A nanobody against a VapC family toxin

The target is a VapC family toxin from a type II toxin-antitoxin system of Acidobacteriaceae, and the binder is a nanobody (VHH). Every structure and outcome here is computed; none comes from a measurement.

Target sequence: MRVLLDTQVVYIAAGLGGTELPKNVREVMQDPGTESCLSSASVMEIAIKNVLSEAHTRQAVLDLRVTIIPFEPRHAYRLFSLPPHHRDPFDRMLIATALAEDVPLASGDRVFRRYKGLQVLWR

Starting design: QVQLVESGGGLVQAGDSLRLSCAASGRTSSISAMGWFRQAPGKERERVASILIFNGKTDYADSVKGRFTISRDNAKRTLYLQMNTLKPEDTAVYYCAAKLFSLKQYWGQGTQVTVSS

Structure prediction before any mutation:
């Protein structure tokens, strides 16, 4: 099973926001049959917004055992058909990736539930 | 794997100061946050203070603000809690905790602090 992680999962791992991941998200990520994925768009977001250093971002990627998925042209073209529920381009890139890959997206953002065909993992 | 060992607890009088130490060993590069918790007999464990490793941001429980200071020695992988103006209600077992980027959390064995009036 493959799961795409929202950038906020990395922030929670770094201790930001004072919140914990929901139990269902933690259990999915801890399951050895799960491939947890992070888009290169999320790495770009962290860098542009200057939220974490490169060293801490790399440590989080390593310790969360995530696979980096490159943001590819087919993900980008999927944006043309994406309803305009979000304004943040990074959120839209993640939604387009999850839909194109046909995988669940782990995110606490309730607006993500408005996208047809998108499975959102968050309790 | 991370191991945490607290020290510096003891018996003091109200108004005194005490400094707790927590030595971290093992995979300390994976630590994203550290903190101090305390548990009085018959009560739930409560957060006292915390510090984020990547930016040094601290946070405190209201009951200790202005009296306690959390700090970290970057070179020695040691967490400190300076406790000033101690009160009998500060009496508890104090625990060091570390949260890792993997989301795992480790606890020390605890050190007793007793404040007599």
């Amino acid at each position: 099973m493959r799961v795409l992680l929202d950038t906020q999962v990395v922030y929670i791992a770094a201790g930001l926001g004072g919140t914990e991941l929901p139990k269902n998200v933690r259990e999915v990520m801890q399951d050895p049959g799960t491939e947890s994925c992070l888009s290169s768009a999320s790495v770009m977001e962290i860098a542009i917004k200057n939220v974490l250093s490169e060293a801490h971002t790399r440590q989080a990627v390593l310790d969360l055992r995530v696979t980096i998925i490159p943001f590819e042209p087919r993900h980008a073209y999927r944006l043309f058909s994406l309803p305009p529920h979000h304004r943040d381009p990074f959120d839209r890139m993640l939604i387009a990736t999850a839909l194109a890959e046909d995988v669940p997206l782990a995110s606490g953002d309730r607006v993500f539930r408005r996208y047809k065909g998108l499975q959102v993992l968050w309790r | 794997q991370v191991q945490l060992v607290e020290s510096g607890g003891g018996l003091v009088q109200a108004g005194d100061s005490l400094r707790l130490s927590c030595a971290a060993s093992g995979r300390t590069s994976s630590i994203s946050a550290m903190g101090w918790f305390r548990q009085a007999p018959g009560k739930e464990r409560e957060r006292v203070a915390s510090i984020l490793i990547f930016n040094g941001k601290t946070d405190y429980a209201d009951s200790v603000k202005g009296r306690f200071t959390i700090s970290r020695d970057n070179a020695k992988r040691t967490l400190y809690l300076q406790m000033n103006t101690l009160k009998p209600e500060d009496t508890a077992v104090y625990y060091c905790a570390a949260k890792l980027f993997s989301l795992k959390q480790y606890w020390g064995q605890g050190t007793q602090v007793t404040v007599s009036s």

Residues are numbered sequentially along each chain, without an antibody numbering scheme. The starting design meets the target with all three CDR loops. In CDR1, Arg27 forms a salt bridge and Ser30 a hydrogen bond with target Asp63, while Ser32 hydrogen-bonds to the backbone of target Ala13 and rests against Ala14. In CDR2, Leu52 lies on target Gly15, and Phe54 covers target Ala14, Leu16, Leu52 and His56.

In CDR3, Lys99 hydrogen-bonds to the backbone of target Ile12. Phe101 sits among the target's helical residues Ala14, His56, Gln59, Ala60 and Asp63. Ser102 leans on target Asp63, and Leu103 meets a nonpolar patch of target Ile12, Ala13, Leu21 and Leu64. Each variant is made from the best design so far, called the parent, and compared with it.

1. S32T with F54N ranks worse than the starting design. The variant cannot be placed confidently on the target, so its contacts are unknown. One change adds a methyl group beside a hydrogen bond and the other trades an aromatic ring for a polar amide, but their effects cannot be separated.

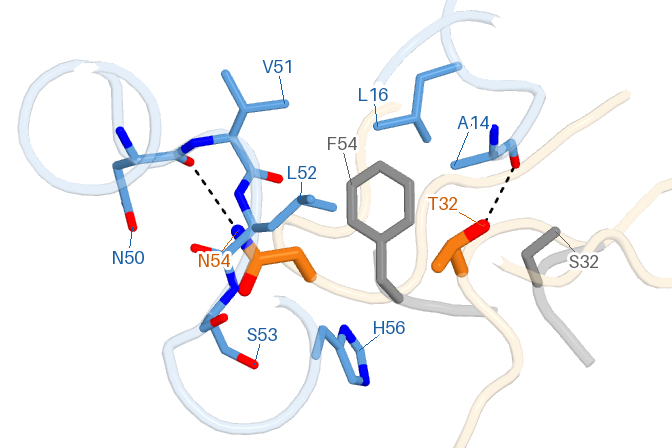
S32T and F54N near target Ala14, Leu16, Leu52 and His56, with old side chains gray, new ones orange and target residues blue. Throughout, dashed lines are the polar contacts of just the one model drawn; some don't hold up in repeat predictions, and the text doesn't count them.

2. S32A alone reduces predicted binding, and no reliable pose emerges. Alanine lacks the hydroxyl that bonds to the backbone of target Ala13, which suggests that this parent depends on that bond.

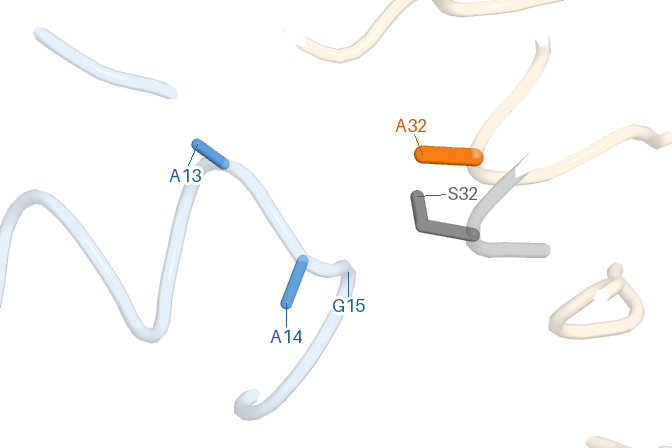
S32A beside target Ala13, Ala14 and Gly15.

3. S32D scores below the parent, with an uncertain placement. Aspartate cannot donate a hydrogen bond as serine does, and its charge probably sits poorly against the target backbone at Ala13.

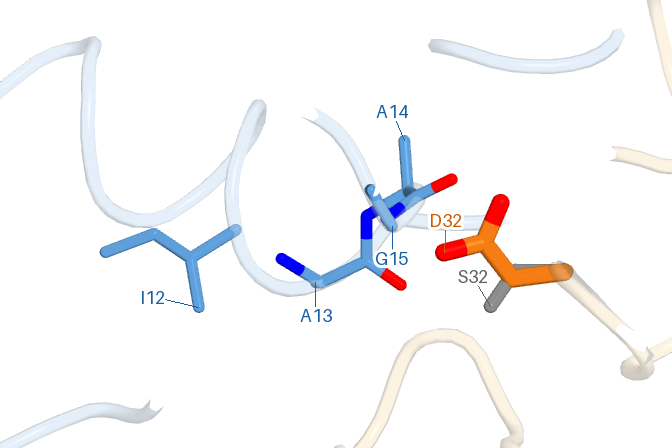
S32D laid onto the parent's pose, near target Ile12 to Gly15.

4. With F54A, predicted binding is improved. The ring's broad contact gives way to a faint touch on target Leu52 and His56, so the contacts do not explain the gain; a smaller side chain may let the loops settle more easily. This variant becomes the parent.

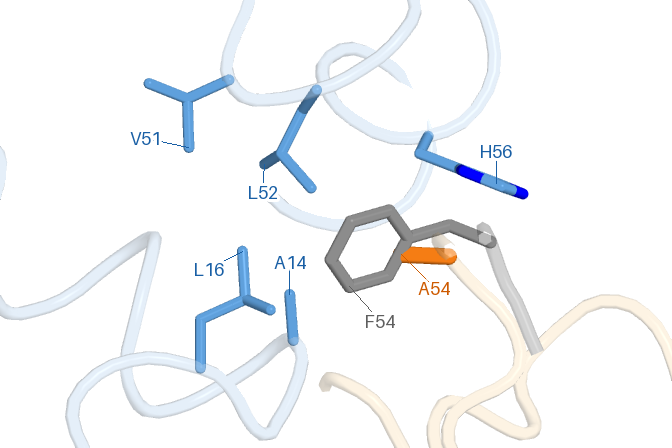
F54A with target Ala14, Leu16, Leu52 and His56.

5. S32A, now made alongside Ala54, ranks far worse than the parent. Removing the hydroxyl that bonds to target Ala13 again leaves the pose in doubt, so this parent appears to need it too.

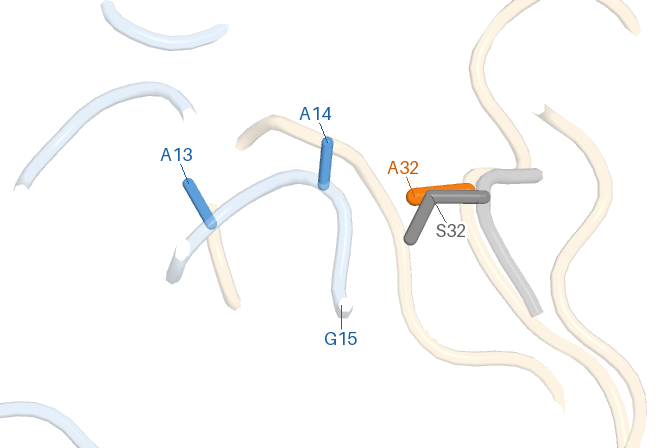
S32A shown with target Ala13, Ala14 and Gly15.

6. L100F makes the modelled interaction weaker. Leucine and phenylalanine both only graze target Ala13, and binder Lys99 loses its hydrogen bond to the backbone of target Ile12. The ring may disturb CDR3 while adding no useful contact.

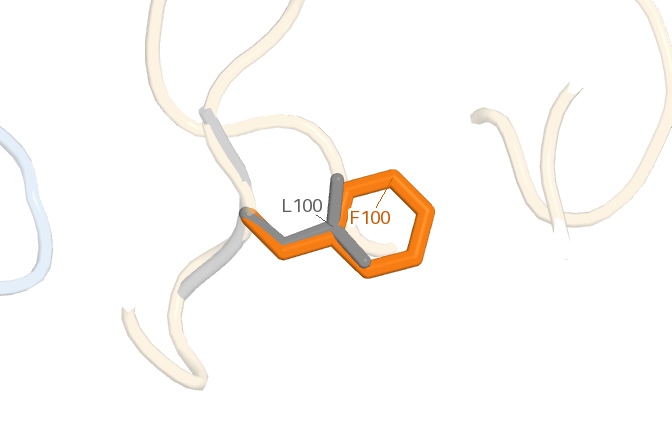
L100F, with no target residue close enough to be drawn.

7. S29G, F101V and S102L together score far below the parent and yield no dependable pose. Binder Ser29 has little contact with the target to lose, whereas valine is too short to span the surface under Phe101. That is a plausible cause, though a bulkier leucine beside target Asp63 could also contribute.

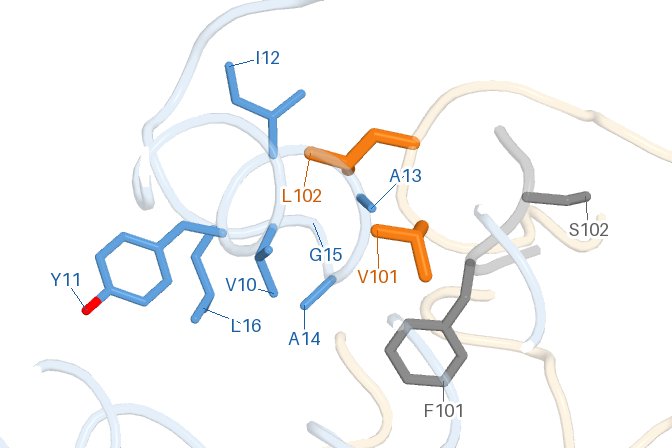
F101V and S102L laid onto the parent's pose, with target Val10 to Leu16.

8. S32R with L103I greatly reduces predicted binding, and the placement is unresolved. Arginine is probably too large for the close approach to target Ala13 and Ala14. Isoleucine keeps leucine's nonpolar character but offers a different shape to target Ala13, Leu21 and Leu64, so either change may matter.

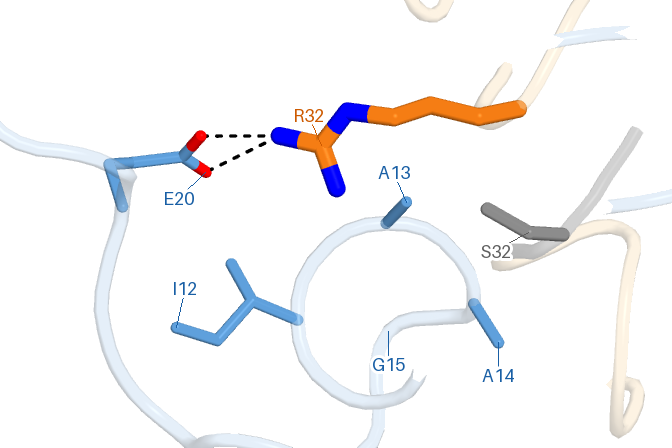
S32R near target Ile12 to Gly15 and Glu20.

9. The pair S29H and S32V ranks far worse, without a trustworthy pose. Histidine adds bulk where serine only brushes target Gln59. Valine cannot make the hydrogen bond to target Ala13, a loss consistent with the earlier changes at binder position 32, although it is not isolated here.

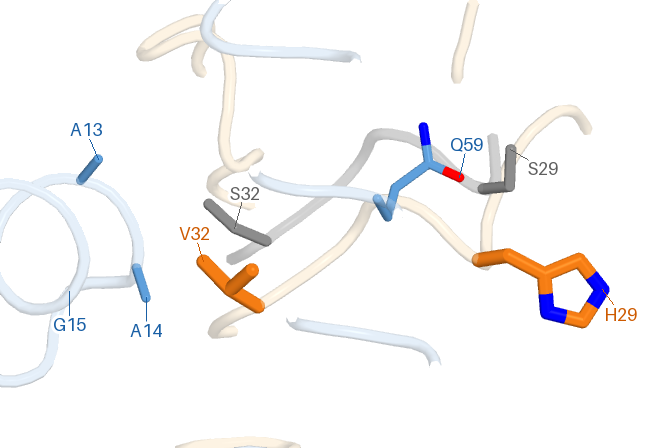
S29H and S32V with target Ala13, Ala14, Gly15 and Gln59.

10. F101Y scores below the parent. Tyrosine keeps the ring against target Ala14, Gln59, Ala60 and Asp63 but loses contact with His56. In this setting the added hydroxyl finds no hydrogen-bond partner on the target, and it may shift the ring without compensation.

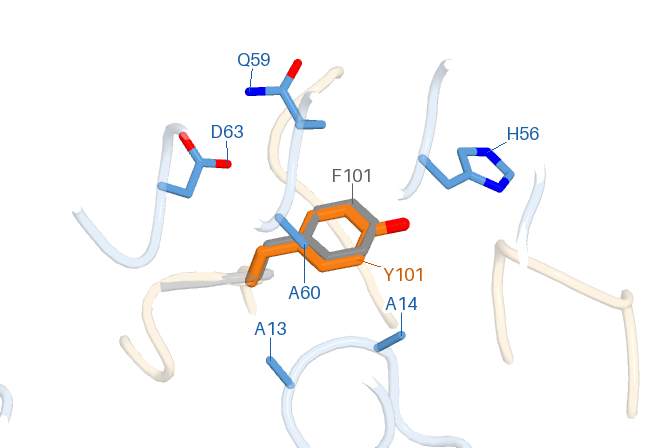
F101Y among target Ala14, His56, Gln59, Ala60 and Asp63.

11. With R27Y, F101Q and L103K, the modelled interaction gets much weaker, and no clear pose remains. The changes remove the charge that pairs with target Asp63, take away the central ring and bring a charge to the patch around target Leu21 and Leu64. Any of these could be costly.

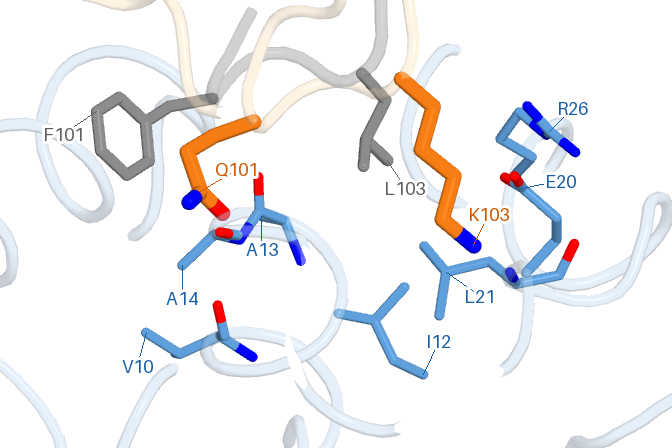
F101Q and L103K laid onto the parent's pose, near target Ile12, Ala13, Glu20 and Leu21.

12. S29D with S102T ranks far worse, and the binder's position is uncertain. Aspartate brings a charge near target Gln59, and threonine adds a branch where serine lies against target Asp63. Crowding or repulsion is possible, but the parent's modest contacts here do not explain so large a loss.

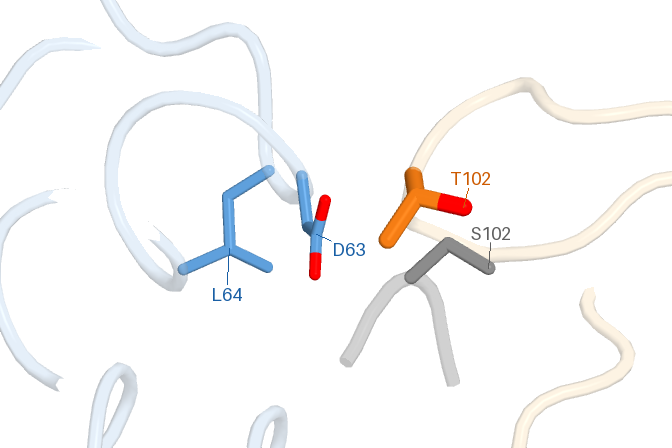
S102T beside target Asp63 and Leu64.

13. I53S with K99R greatly improves predicted binding. Serine, like isoleucine, only skims target His56. Arginine keeps the hydrogen bond to the backbone of target Ile12 but lacks the salt bridge that the parent's lysine makes with target Glu20. Elsewhere, binder Ala54 gains contact with target Leu16, and binder Leu103 loses target Leu64. These exchanges do not account for the gain, and neither change can be credited alone. Both are carried forward.

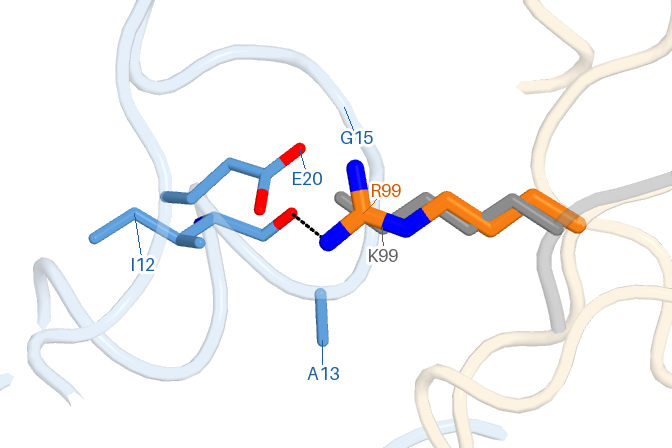
K99R with target Ile12, Ala13, Gly15 and Glu20.

14. R99Y with F101M scores far below the new parent and cannot be positioned reliably. Tyrosine is unlikely to reproduce arginine's bond to the backbone of target Ile12, and flexible methionine may cover the surface around target Ala14 and Ala60 less well than a flat ring.

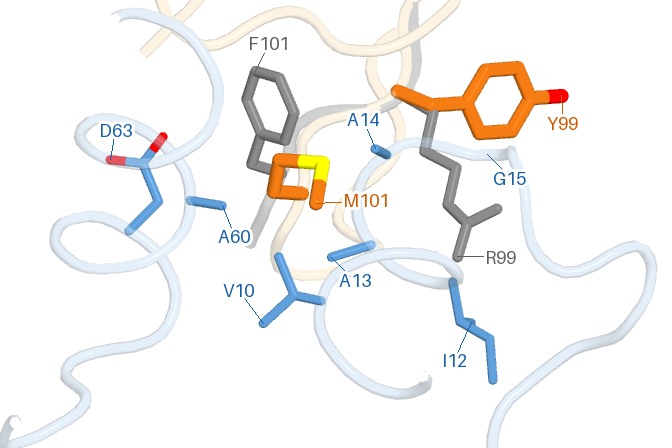
R99Y and F101M laid onto the parent's pose, near target Ile12, Ala14, Ala60 and Asp63.

15. R99P leaves predicted binding about unchanged. Proline gives up the hydrogen bond to target Ile12 and makes no consistent contact of its own. The binder adopts a different pose, so the tie says little about that bond's value in the original arrangement. The parent is retained.

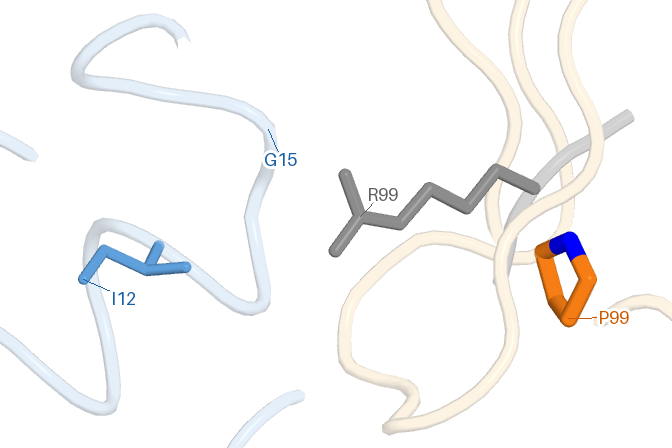
R99P near target Ile12 and Gly15.

16. S32A, F101Y and L103F together rank better than the parent. Ala32 loses the hydrogen bond to target Ala13 but stays against Ala14, while binder Arg99 moves its backbone bond from target Ile12 to Ala13. Tyr101 reaches target Ala13 and hydrogen-bonds to His56, and Phe103 adds target Ile12 and Leu64 to the contacts with Ala13 and Leu21. Binder Ala54 and Ser102 lose touch with target Leu16 and Asp63, respectively. S32A and F101Y each scored below earlier parents, so their effects appear to depend on context. Arg99 may take over the serine's role, and the fuller packing of Phe103 may help seat the tyrosine, but no variant isolates these effects. All three changes are kept.

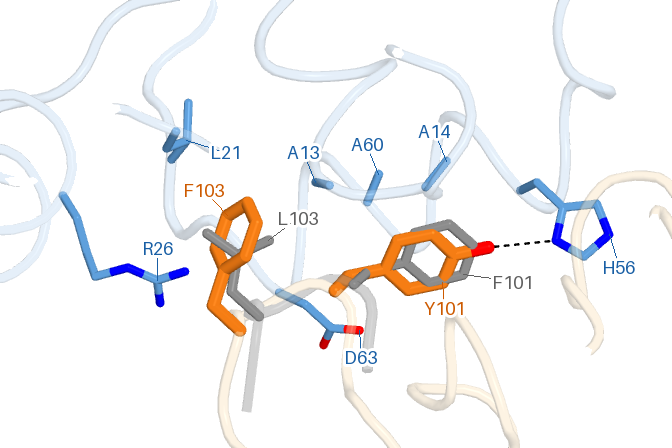
F101Y and L103F with target Ala13, Ala14, Leu21, His56 and Asp63.

17. L52S with F103M sharply reduces predicted binding, leaving no well-defined pose. Serine removes the nonpolar cover over target Gly15, and methionine replaces the ring on target Ile12, Ala13, Leu21 and Leu64. Poorer packing at either site could be responsible.

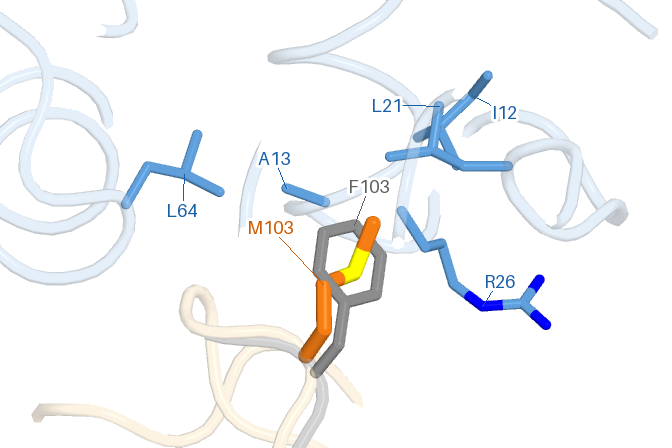
F103M near target Ile12, Ala13, Leu21 and Leu64.

The best design is variant 16, which carries S32A, I53S, F54A, K99R, F101Y and L103F. It ranks far better than the starting design, and its interface is predicted with confidence.

Final design: QVQLVESGGGLVQAGDSLRLSCAASGRTSSIAAMGWFRQAPGKERERVASILSANGKTDYADSVKGRFTISRDNAKRTLYLQMNTLKPEDTAVYYCAARLYSFKQYWGQGTQVTVSS

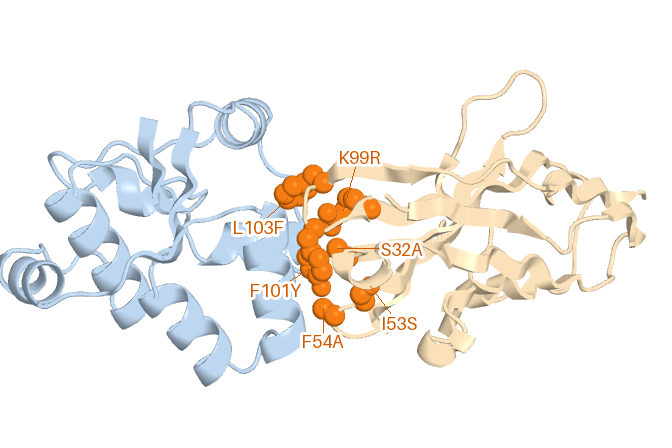
The final complex, with the target pale blue, the binder pale orange and side chains that differ from the start as orange spheres.

Against this target, the predictions favor an interface built around aromatic side chains in CDR3. Binder position 101 takes a ring that spans target Ala14 and the helix bearing Gln59, Ala60 and Asp63, with tyrosine suitable when its hydroxyl can engage His56. Position 103 takes a large nonpolar side chain for target Ile12, Ala13, Leu21 and Leu64. Around these, the best design keeps Leu52 over target Gly15, directs Arg27 and Ser30 to target Asp63, and bonds Ser29 to target Gln59.

The predictions also favor small residues at binder positions 32 and 54, and a hydrogen-bond donor for the backbone of target Ala13, supplied by Ser32 or Arg99. They disfavor aspartate at binder position 32 and phenylalanine at 100. On the less direct evidence of combined changes, they also argue against bulky or branched residues at 32 and 102, loss of the ring at 101, and a charge at 103.